# Designing an antibody against a muconolactone isomerase domain protein

The target is a muconolactone isomerase domain-containing protein from Pseudomonadota.

Target sequence: MKVFAIASPTASLTPQAIESHMPAEVHDTVRMYLSGKVDQFWFQEKAGPIFLMDVPSLEDAKATLDALPLVADGLMSYELRPVVPLMPLARLIPAK

The binder is an antibody Fv, numbered sequentially along each chain.

Starting design: VH: EVQLVESGGGLVQPGGSLRLSCAASGFHLRNIKLHWVRQAPGKGLEWVGLIAPQSSLTIYDPKFQDRATISADNSKNTAYLQMNSLRAEDTAVYYCARLSVTSNGYWGQGTLVTVSS VL: DIQMTQSPSSLSASVGDRVTITCRASRDVRNNLNWYQQKPGKAPKVLIYYASHLREGVPSRFSGSGSGTDYTLTISSLQPEDFATYYCLQLEDVPFTFGQGTKVEIK

This is the structural model for those sequences.
């Protein structure tokens, strides 16, 4: 299934916490990407990553994200939005 | 239907080069990591490298790093493997594949490269 | 580099037998491990992904288990069509590495 994972920093996130976690966070993010759990990624200015995940379930998505250093230390959270392909645009064209 | 189709195999002389193509259909290569894997006759599977087109990232097994180049043309939905300075031990079936720890992994049929005088 | 040690390298078994194939990684691969079946002259096909998830269309006699460094593929009741070579692949860290393979022969 396809799931958007949308990051939001928590009140506990500080510049020092970012700096200390960033090596491990980047490493684990690249591993998620290369292993196939993340198909695409973007960065929200001042809010963190958005991942398009490809996972068996929402539980797998959450377990994968919970292992990231920033989430594990309560510094970041992710909102999960499962998605499907948009319906064909032909439905926007009147049959008349 | 999702497909990966390799082409460009054949007979090559030692010291020569190969350039293999992997044409994708049913999905966009930009959205995945595409891997090259080879198998010498009677031997096991050997990972060569990957390309991640979104980030322009290529990664190789170190034993191929100095003579292999993986590239992609997103407008043709096709990936390529170039290998130079070929030797007899490079004789193998070459596969392109989506390797993933998700339900969306799949392989091409392979293309045979024979390195022989 | 993560080394994958697959055992046994070959085995012979009878139809109906329970078959167990193991992969041992030199470091924790955190369930980032797939199992593949390859029949002669064919491309590999995925049986199990993420250590234990059965690919759609794969018979339920196949199962994957394990964690950390030790992973197991089990065929609960071997069938004649299961004659093949089986490979594990770790996708934890580059370079990605396969086990050396297990050839399963039916007596």
């Amino acid at each position: 299934m396809k799931v958007f994972a949308i990051a939001s920093p928590t009140a506990s996130l500080t510049p020092q916490a970012i700096e200390s976690h960033m090596p491990a966070e980047v490493h684990d993010t690249v591993r998620m990407y290369l292993s196939g759990k993340v198909d695409q990624f973007w960065f929200q200015e001042k809010a963190g990553p958005i991942f398009l995940m490809d996972v068996p379930s929402l539980e797998d998505a959450k377990a994968t994200l919970d292992a990231l250093p920033l989430v594990a230390d309560g510094l970041m959270s992710y909102e999960l939005r499962p998605v499907v392909p948009l319906m064909p645009l032909a439905r926007l064209i009147p049959a008349k | 239907e999702v497909q990966l189709v390799e082409s460009g195999g054949g007979l090559v002389q030692p010291g020569g080069s190969l350039r293999l193509s992997c044409a994708a259909s049913g999905f966009h290569l930009r959205n995945i990591k595409l891997h090259w894997v080879r198998q010498a006759p009677g031997k096991g599977l050997e990972w060569v490298g990957l390309i991640a087109p979104q980030s322009s990232l290529t990664i190789y097994d170190p034993k191929f790093q100095d003579r292999a180049t993986i590239s992609a043309d997103n407008s043709k939905n096709t990936a390529y493997l170039q290998m130079n300075s070929l030797r007899a031990e490079d004789t193998a079936v070459y596969y392109c594949a989506r390797l993933s720890v998700t339900s969306n992994g799949y392989w091409g049929q392979g293309t045979l490269v024979t390195v022989s005088s | 580099d993560i080394q994958m040690t697959q055992s046994p390298s070959s085995l012979s078994a009878s139809v109906g037998d329970r078959v167990t194939i193991t992969c041992r990684a030199s470091r924790d691969v955190r369930n980032n491990l797939n199992w593949y079946q390859q029949k002669p002259g064919k491309a590999p096909k995925v049986l199990i992904y993420y250590a234990s998830h059965l690919r759609e269309g794969v018979p339920s006699r196949f199962s994957g288990s394990g964690s950390g460094t030790d992973y197991t593929l089990t065929i609960s009741s071997l069938q004649p069509e299961d004659f093949a070579t089986y490979y594990c692949l770790q996708l934890e860290d580059v370079p990605f590495t396969f086990g050396q393979g297990t050839k399963v022969e039916i007596k």

The target site centers on a helix carrying R31, Y33, L34 and S35, followed by a loop (G36 to V38). Nearby lie the strand residues D39 to F41 and D54, and the loop residue P56.

All structures and binding outcomes here are computer predictions rather than measurements. Each round modifies the running best and is compared with it.

## Round 1: heavy-chain R98→K + T102→Q + N104→G, light-chain R30→Y

In CDR-H3, R98 forms a salt bridge with target D39, while T102 packs against target D54 and N104 hydrogen-bonds to it. Light-chain R30 sits near the target's similarly charged R31. Predicted binding is weaker. Q102 spreads across target K37, D54 and V55, but the other new residues make no lasting contact, and the lost polar bonds probably matter.

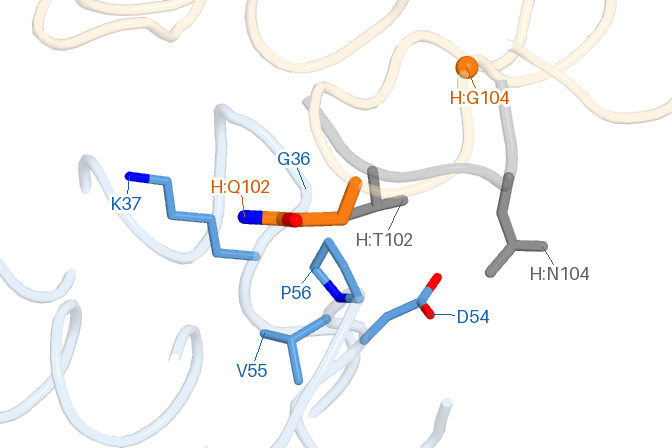
Heavy-chain T102→Q + N104→G near target K37 and D54, with old side chains gray, new ones orange and target residues blue. Dashes in these pictures mark polar contacts in a single prediction; a bond that most other predictions lack is treated as absent in the text.

## Round 2: heavy-chain V101→L, light-chain Y49→I

V101 bonds backbone to backbone with target S35 and packs against S35 and K37; framework Y49 grazes target P56. The pair is computed to be unfavorable. L101 preserves valine's contacts and I49 loses touch, which leaves no clear explanation.

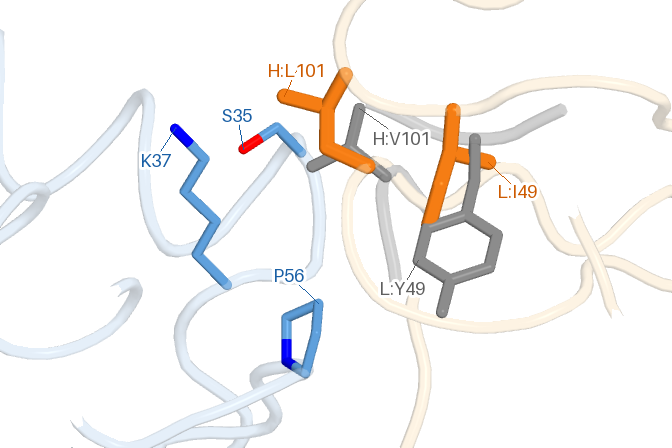
Heavy-chain V101→L and light-chain Y49→I with target S35, K37 and P56.

## Round 3: heavy-chain L50→S + T102→N

L50 in CDR-H2 rests on target L34, and T102 on target D54. This variant comes out behind in the prediction. N102 adds hydrogen bonds to target D54 and the G36 backbone, but little S50 hardly reaches L34. Lost hydrophobic contact may outweigh the gain.

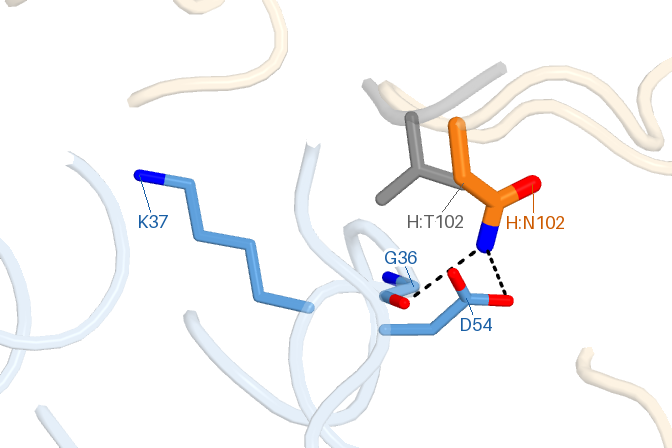
Heavy-chain T102→N beside target G36, K37 and D54.

## Round 4: heavy-chain A52→E + S55→N, light-chain R30→L + Y50→T

In CDR-H2, A52 packs against target Y33 and S55 brushes it. R30 neighbors target R31, while Y50 in CDR-L2 packs against and hydrogen-bonds to target K37. The predicted effect is negative. E52 gains a hydrogen bond to Y33, but N55 and L30 contribute little contact, and T50 trades K37 for target P56, possibly a poor exchange.

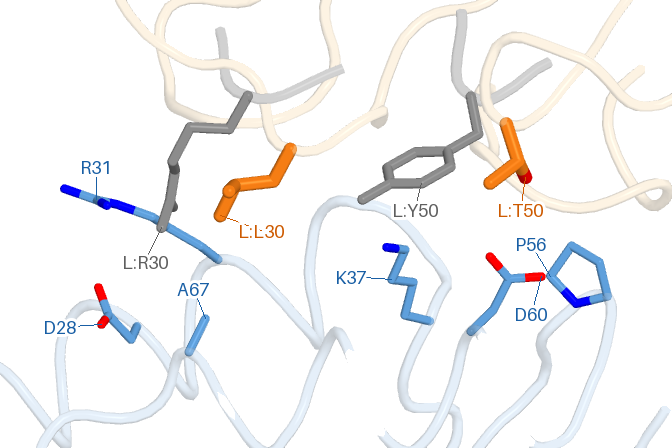
Light-chain Y50→T + R30→L with target R31, K37 and P56.

## Round 5: heavy-chain T102→N + N104→S

Both CDR-H3 residues meet target D54, T102 by packing and N104 by hydrogen bonding. The pair is predicted to stabilize the complex and becomes the running best. N102 bonds to the backbone of target G36 and D54, S104 only skims D54, and light-chain Y50 now also packs against target P56 and D60. Asparagine's short amide plausibly suits this exposed backbone, though round 3 shows that it does not guarantee improvement.

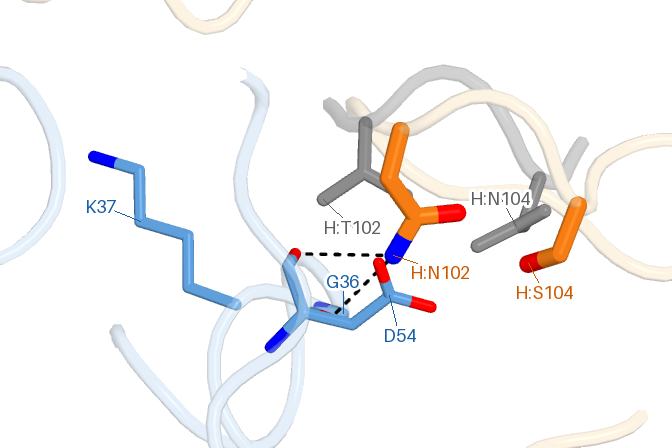
Heavy-chain T102→N + N104→S with target G36, K37 and D54.

## Round 6: heavy-chain A52→R, light-chain L91→I

A52 lies against target Y33, and L91 in CDR-L3 against target S35. Predicted binding is far weaker, with no reliable placement of the antibody. Arginine may be too long for alanine's space, but the isoleucine could also contribute.

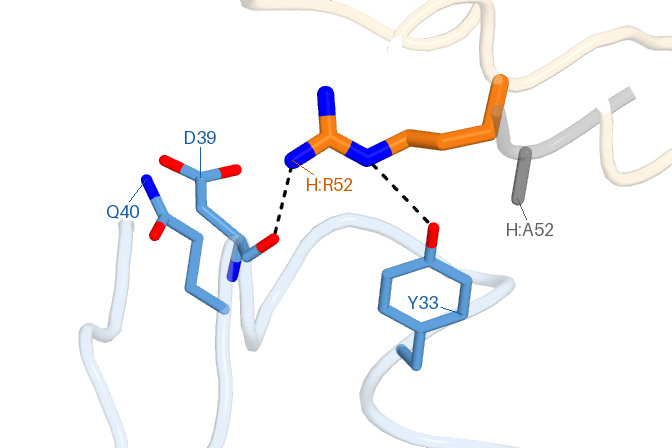
Heavy-chain A52→R near target Y33, D39 and Q40.

## Round 7: heavy-chain L50→E, light-chain V94→P

L50 packs against target L34, which V94 in CDR-L3 just reaches. The changes are computed to be strongly unfavorable, and the binding geometry becomes uncertain. Burying a charge against leucine is likely costly, and proline may distort the loop.

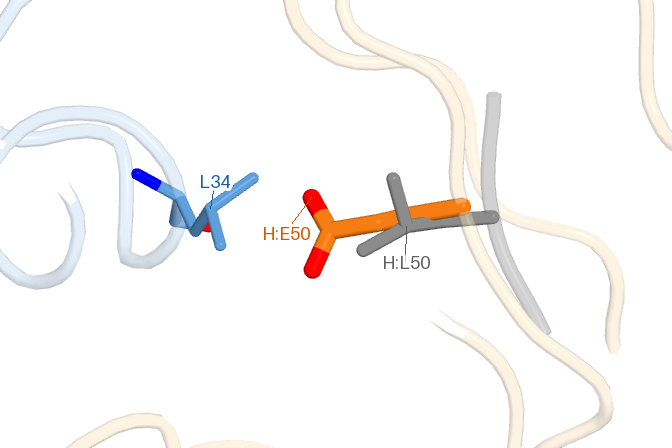
Heavy-chain L50→E beside target L34.

## Round 8: heavy-chain N31→D, light-chain N32→K + H53→A + D93→N

N31 in CDR-H1 grazes target D39 and Q40. On the light chain, N32 hydrogen-bonds to target K37, H53 packs against target P56, and D93 pairs with target R31. The design comes out far behind in the prediction, without a dependable bound structure. Electrostatics is a plausible cause: D31 and K32 would approach like charges, and N93 cannot form a salt bridge.

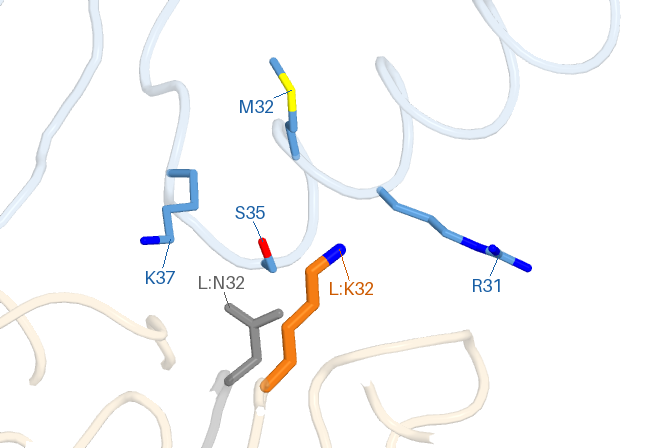
Light-chain N32→K near target R31, S35 and K37.

## Round 9: heavy-chain S55→G, light-chain N32→R + Y50→F + E92→V

S55 hydrogen-bonds to target Y33, and N32 to target K37. Y50 covers target K37, P56 and D60, while E92 forms a salt bridge with target R31. The predicted effect is strongly negative, and no convincing complex emerges. Several polar groups vanish together, and R32 may repel K37, as lysine might in round 8.

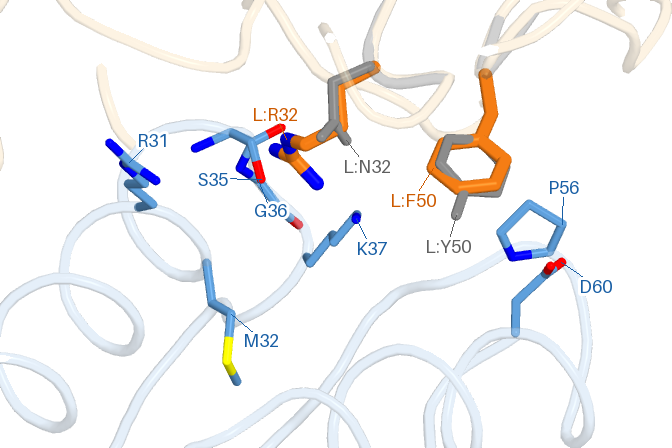
Light-chain N32→R + Y50→F, overlaid on the earlier design's pose, with target K37, P56 and D60.

## Round 10: heavy-chain L57→H + N102→V

L57 in CDR-H2 lightly touches target L34; N102 bonds to the backbone of target G36 and D54. The pair is predicted to destabilize the complex greatly. H57 loses contact, V102 packs against target K37, D54 and V55, and light-chain Y50 leaves P56 and D60. Valine's side chain cannot hydrogen-bond, which probably contributes.

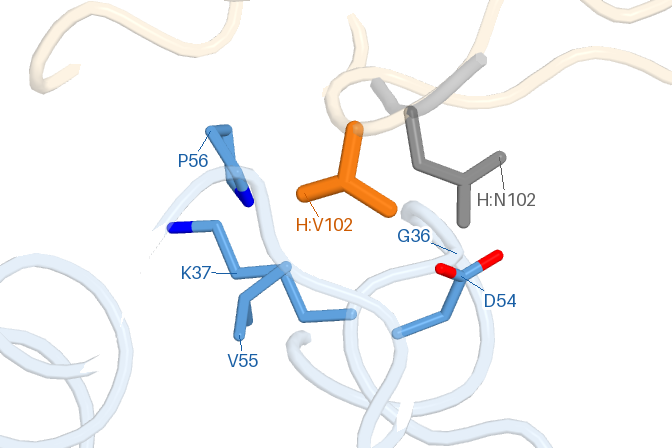
Heavy-chain N102→V with target G36, K37, D54 and V55.

## Round 11: heavy-chain K33→V + S104→N

K33 in CDR-H1 packs against target Y33 and L34 and bonds to the backbone of Y33 and V38. S104 skims target D54. Predicted binding weakens. V33 keeps the packing and N104 regains its bond to D54, so the likeliest loss is lysine's amino group, which can satisfy carbonyls at the helix end.

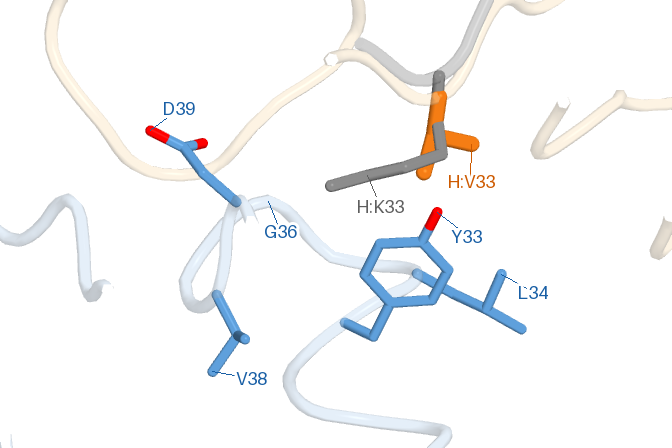
Heavy-chain K33→V with target Y33, L34 and V38.

## Round 12: heavy-chain S104→H, light-chain N32→Q

S104 makes marginal contact with target D54, and N32 hydrogen-bonds to target K37. These changes are computed to be unfavorable. H104 bonds to D54 and Q32 still bonds to K37, so the contacts do not account for the result.

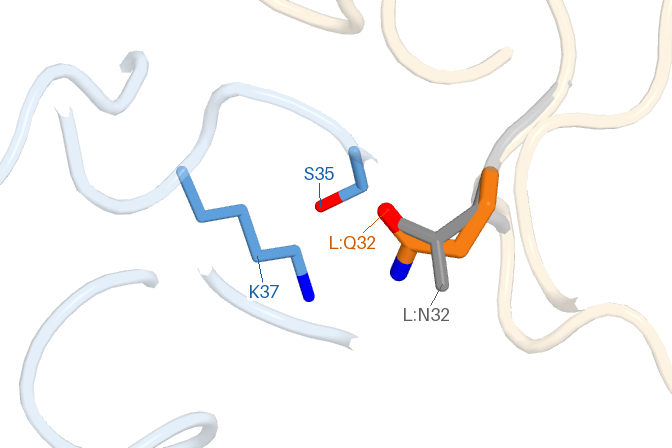
Light-chain N32→Q beside target S35 and K37.

## Round 13: heavy-chain N31→S + S100→V, light-chain Y50→T + L91→Y

N31 brushes target D39 and Q40, and S100 in CDR-H3 brushes target S35 and G36. Y50 spans target K37, P56 and D60; L91 rests on S35. The variant falls behind in the prediction. S31, V100 and Y91 roughly preserve their contacts, but T50 keeps only P56, and heavy-chain V101 loses its hold on S35 and K37. Added bulk may displace CDR-H3.

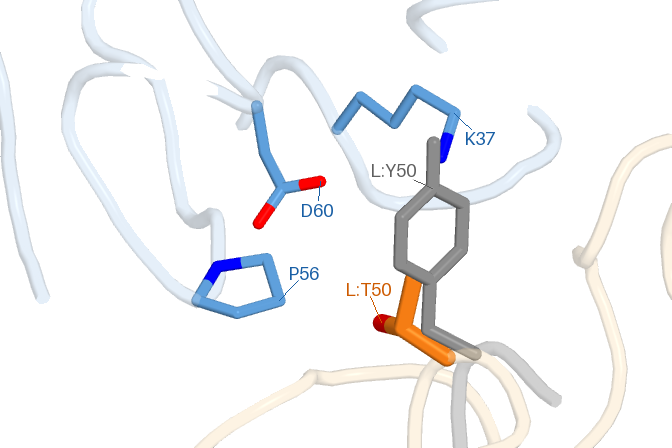
Light-chain Y50→T with target K37, P56 and D60.

## Round 14: heavy-chain Q54→I, light-chain Y49→I

Q54 in CDR-H2 packs against target Q40, and Y49 grazes target P56. The predicted effect is negative. I54 merely brushes target Y33, I49 loses contact, and light-chain Y50 and heavy-chain N102 each give up interactions. Y49→I also appears in round 2, making it a suspect, although it is never tested alone.

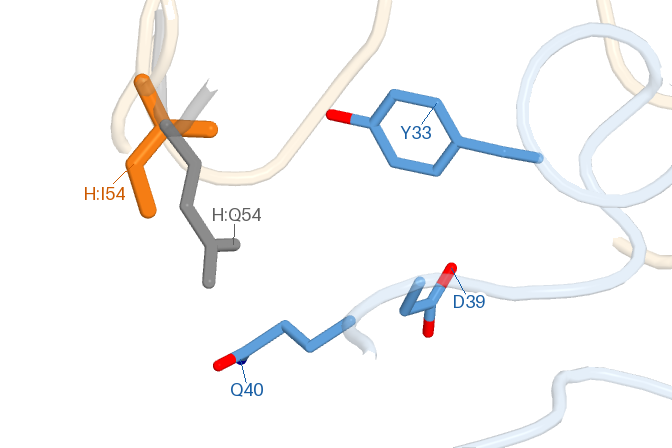
Heavy-chain Q54→I near target Y33, D39 and Q40.

## Round 15: heavy-chain V101→T, light-chain Y50→H

V101 bonds to target S35 and packs against S35 and K37, while Y50 lies across target K37, P56 and D60. The pair is predicted to destabilize the complex. T101 retains only the backbone bond and H50 only P56. Both release K37, suggesting that packing around this lysine matters.

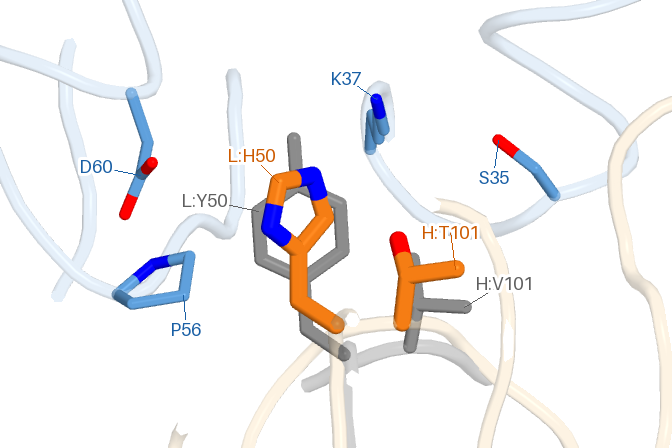
Light-chain Y50→H and heavy-chain V101→T with target S35, K37, P56 and D60.

## Round 16: heavy-chain S55→Y + S100→G, light-chain Y50→R + E92→Y

S55 hydrogen-bonds to target Y33, and S100 skims target S35 and G36. Y50 covers target K37, P56 and D60; E92 pairs with target R31. Predicted binding is stronger, and this becomes the running best.

Y55 packs against target Y33 and F41 and bonds to the F41 backbone. R50 packs against K37 despite their shared charge and forms a salt bridge with D60. Y92 replaces its predecessor's salt bridge with packing and hydrogen bonds to R31, while G100 remains peripheral. The larger side chains probably help by combining packing with polar bonds, but none can be credited individually.

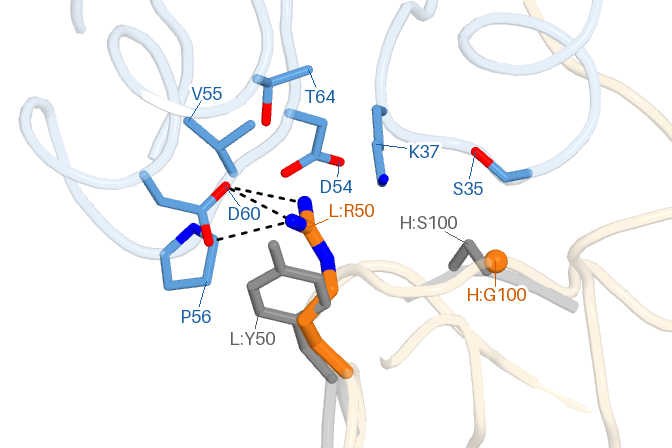
Light-chain Y50→R and heavy-chain S100→G with target S35, K37 and D60.

## The resulting design

The best design carries the changes from rounds 5 and 16: heavy-chain S55→Y + S100→G + T102→N + N104→S and light-chain Y50→R + E92→Y. Its interface is modelled with confidence, and its predicted binding is far stronger than at the start.

Final design: VH: EVQLVESGGGLVQPGGSLRLSCAASGFHLRNIKLHWVRQAPGKGLEWVGLIAPQYSLTIYDPKFQDRATISADNSKNTAYLQMNSLRAEDTAVYYCARLGVNSSGYWGQGTLVTVSS VL: DIQMTQSPSSLSASVGDRVTITCRASRDVRNNLNWYQQKPGKAPKVLIYRASHLREGVPSRFSGSGSGTDYTLTISSLQPEDFATYYCLQLYDVPFTFGQGTKVEIK

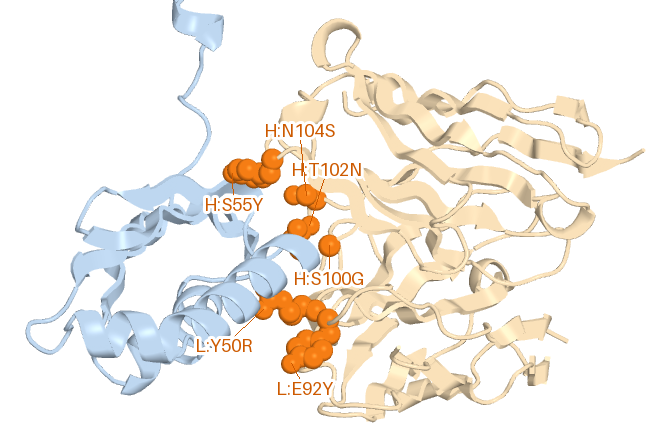
The final complex, with the target pale blue, the binder pale orange and side chains that differ from the start as orange spheres.

## What this target asks of a binder

Since every round combines changes, preferences at single positions remain inferences. Around target Y33, L34 and F41, the predictions favor nonpolar and aromatic surfaces: heavy-chain A52, Y55 and I59, and light-chain F96. For the exposed backbone they favor hydrogen-bond donors, namely heavy-chain K33 and N102, alongside V101 packing against target S35 and K37.

Target K37 appears to suit a neutral amide at light-chain 32 and a long side chain at light-chain 50, where arginine also pairs with target D60. Target R31 is met by light-chain Y92 and acidic D93, target Q40 by heavy-chain Q54, and target D54 by the small, polar heavy-chain S104.

The predictions argue against positive charge at light-chain 32, glutamate at heavy-chain 50, arginine at heavy-chain 52, shortening light-chain 50, and replacing the backbone-binding heavy-chain K33 or N102 with valine.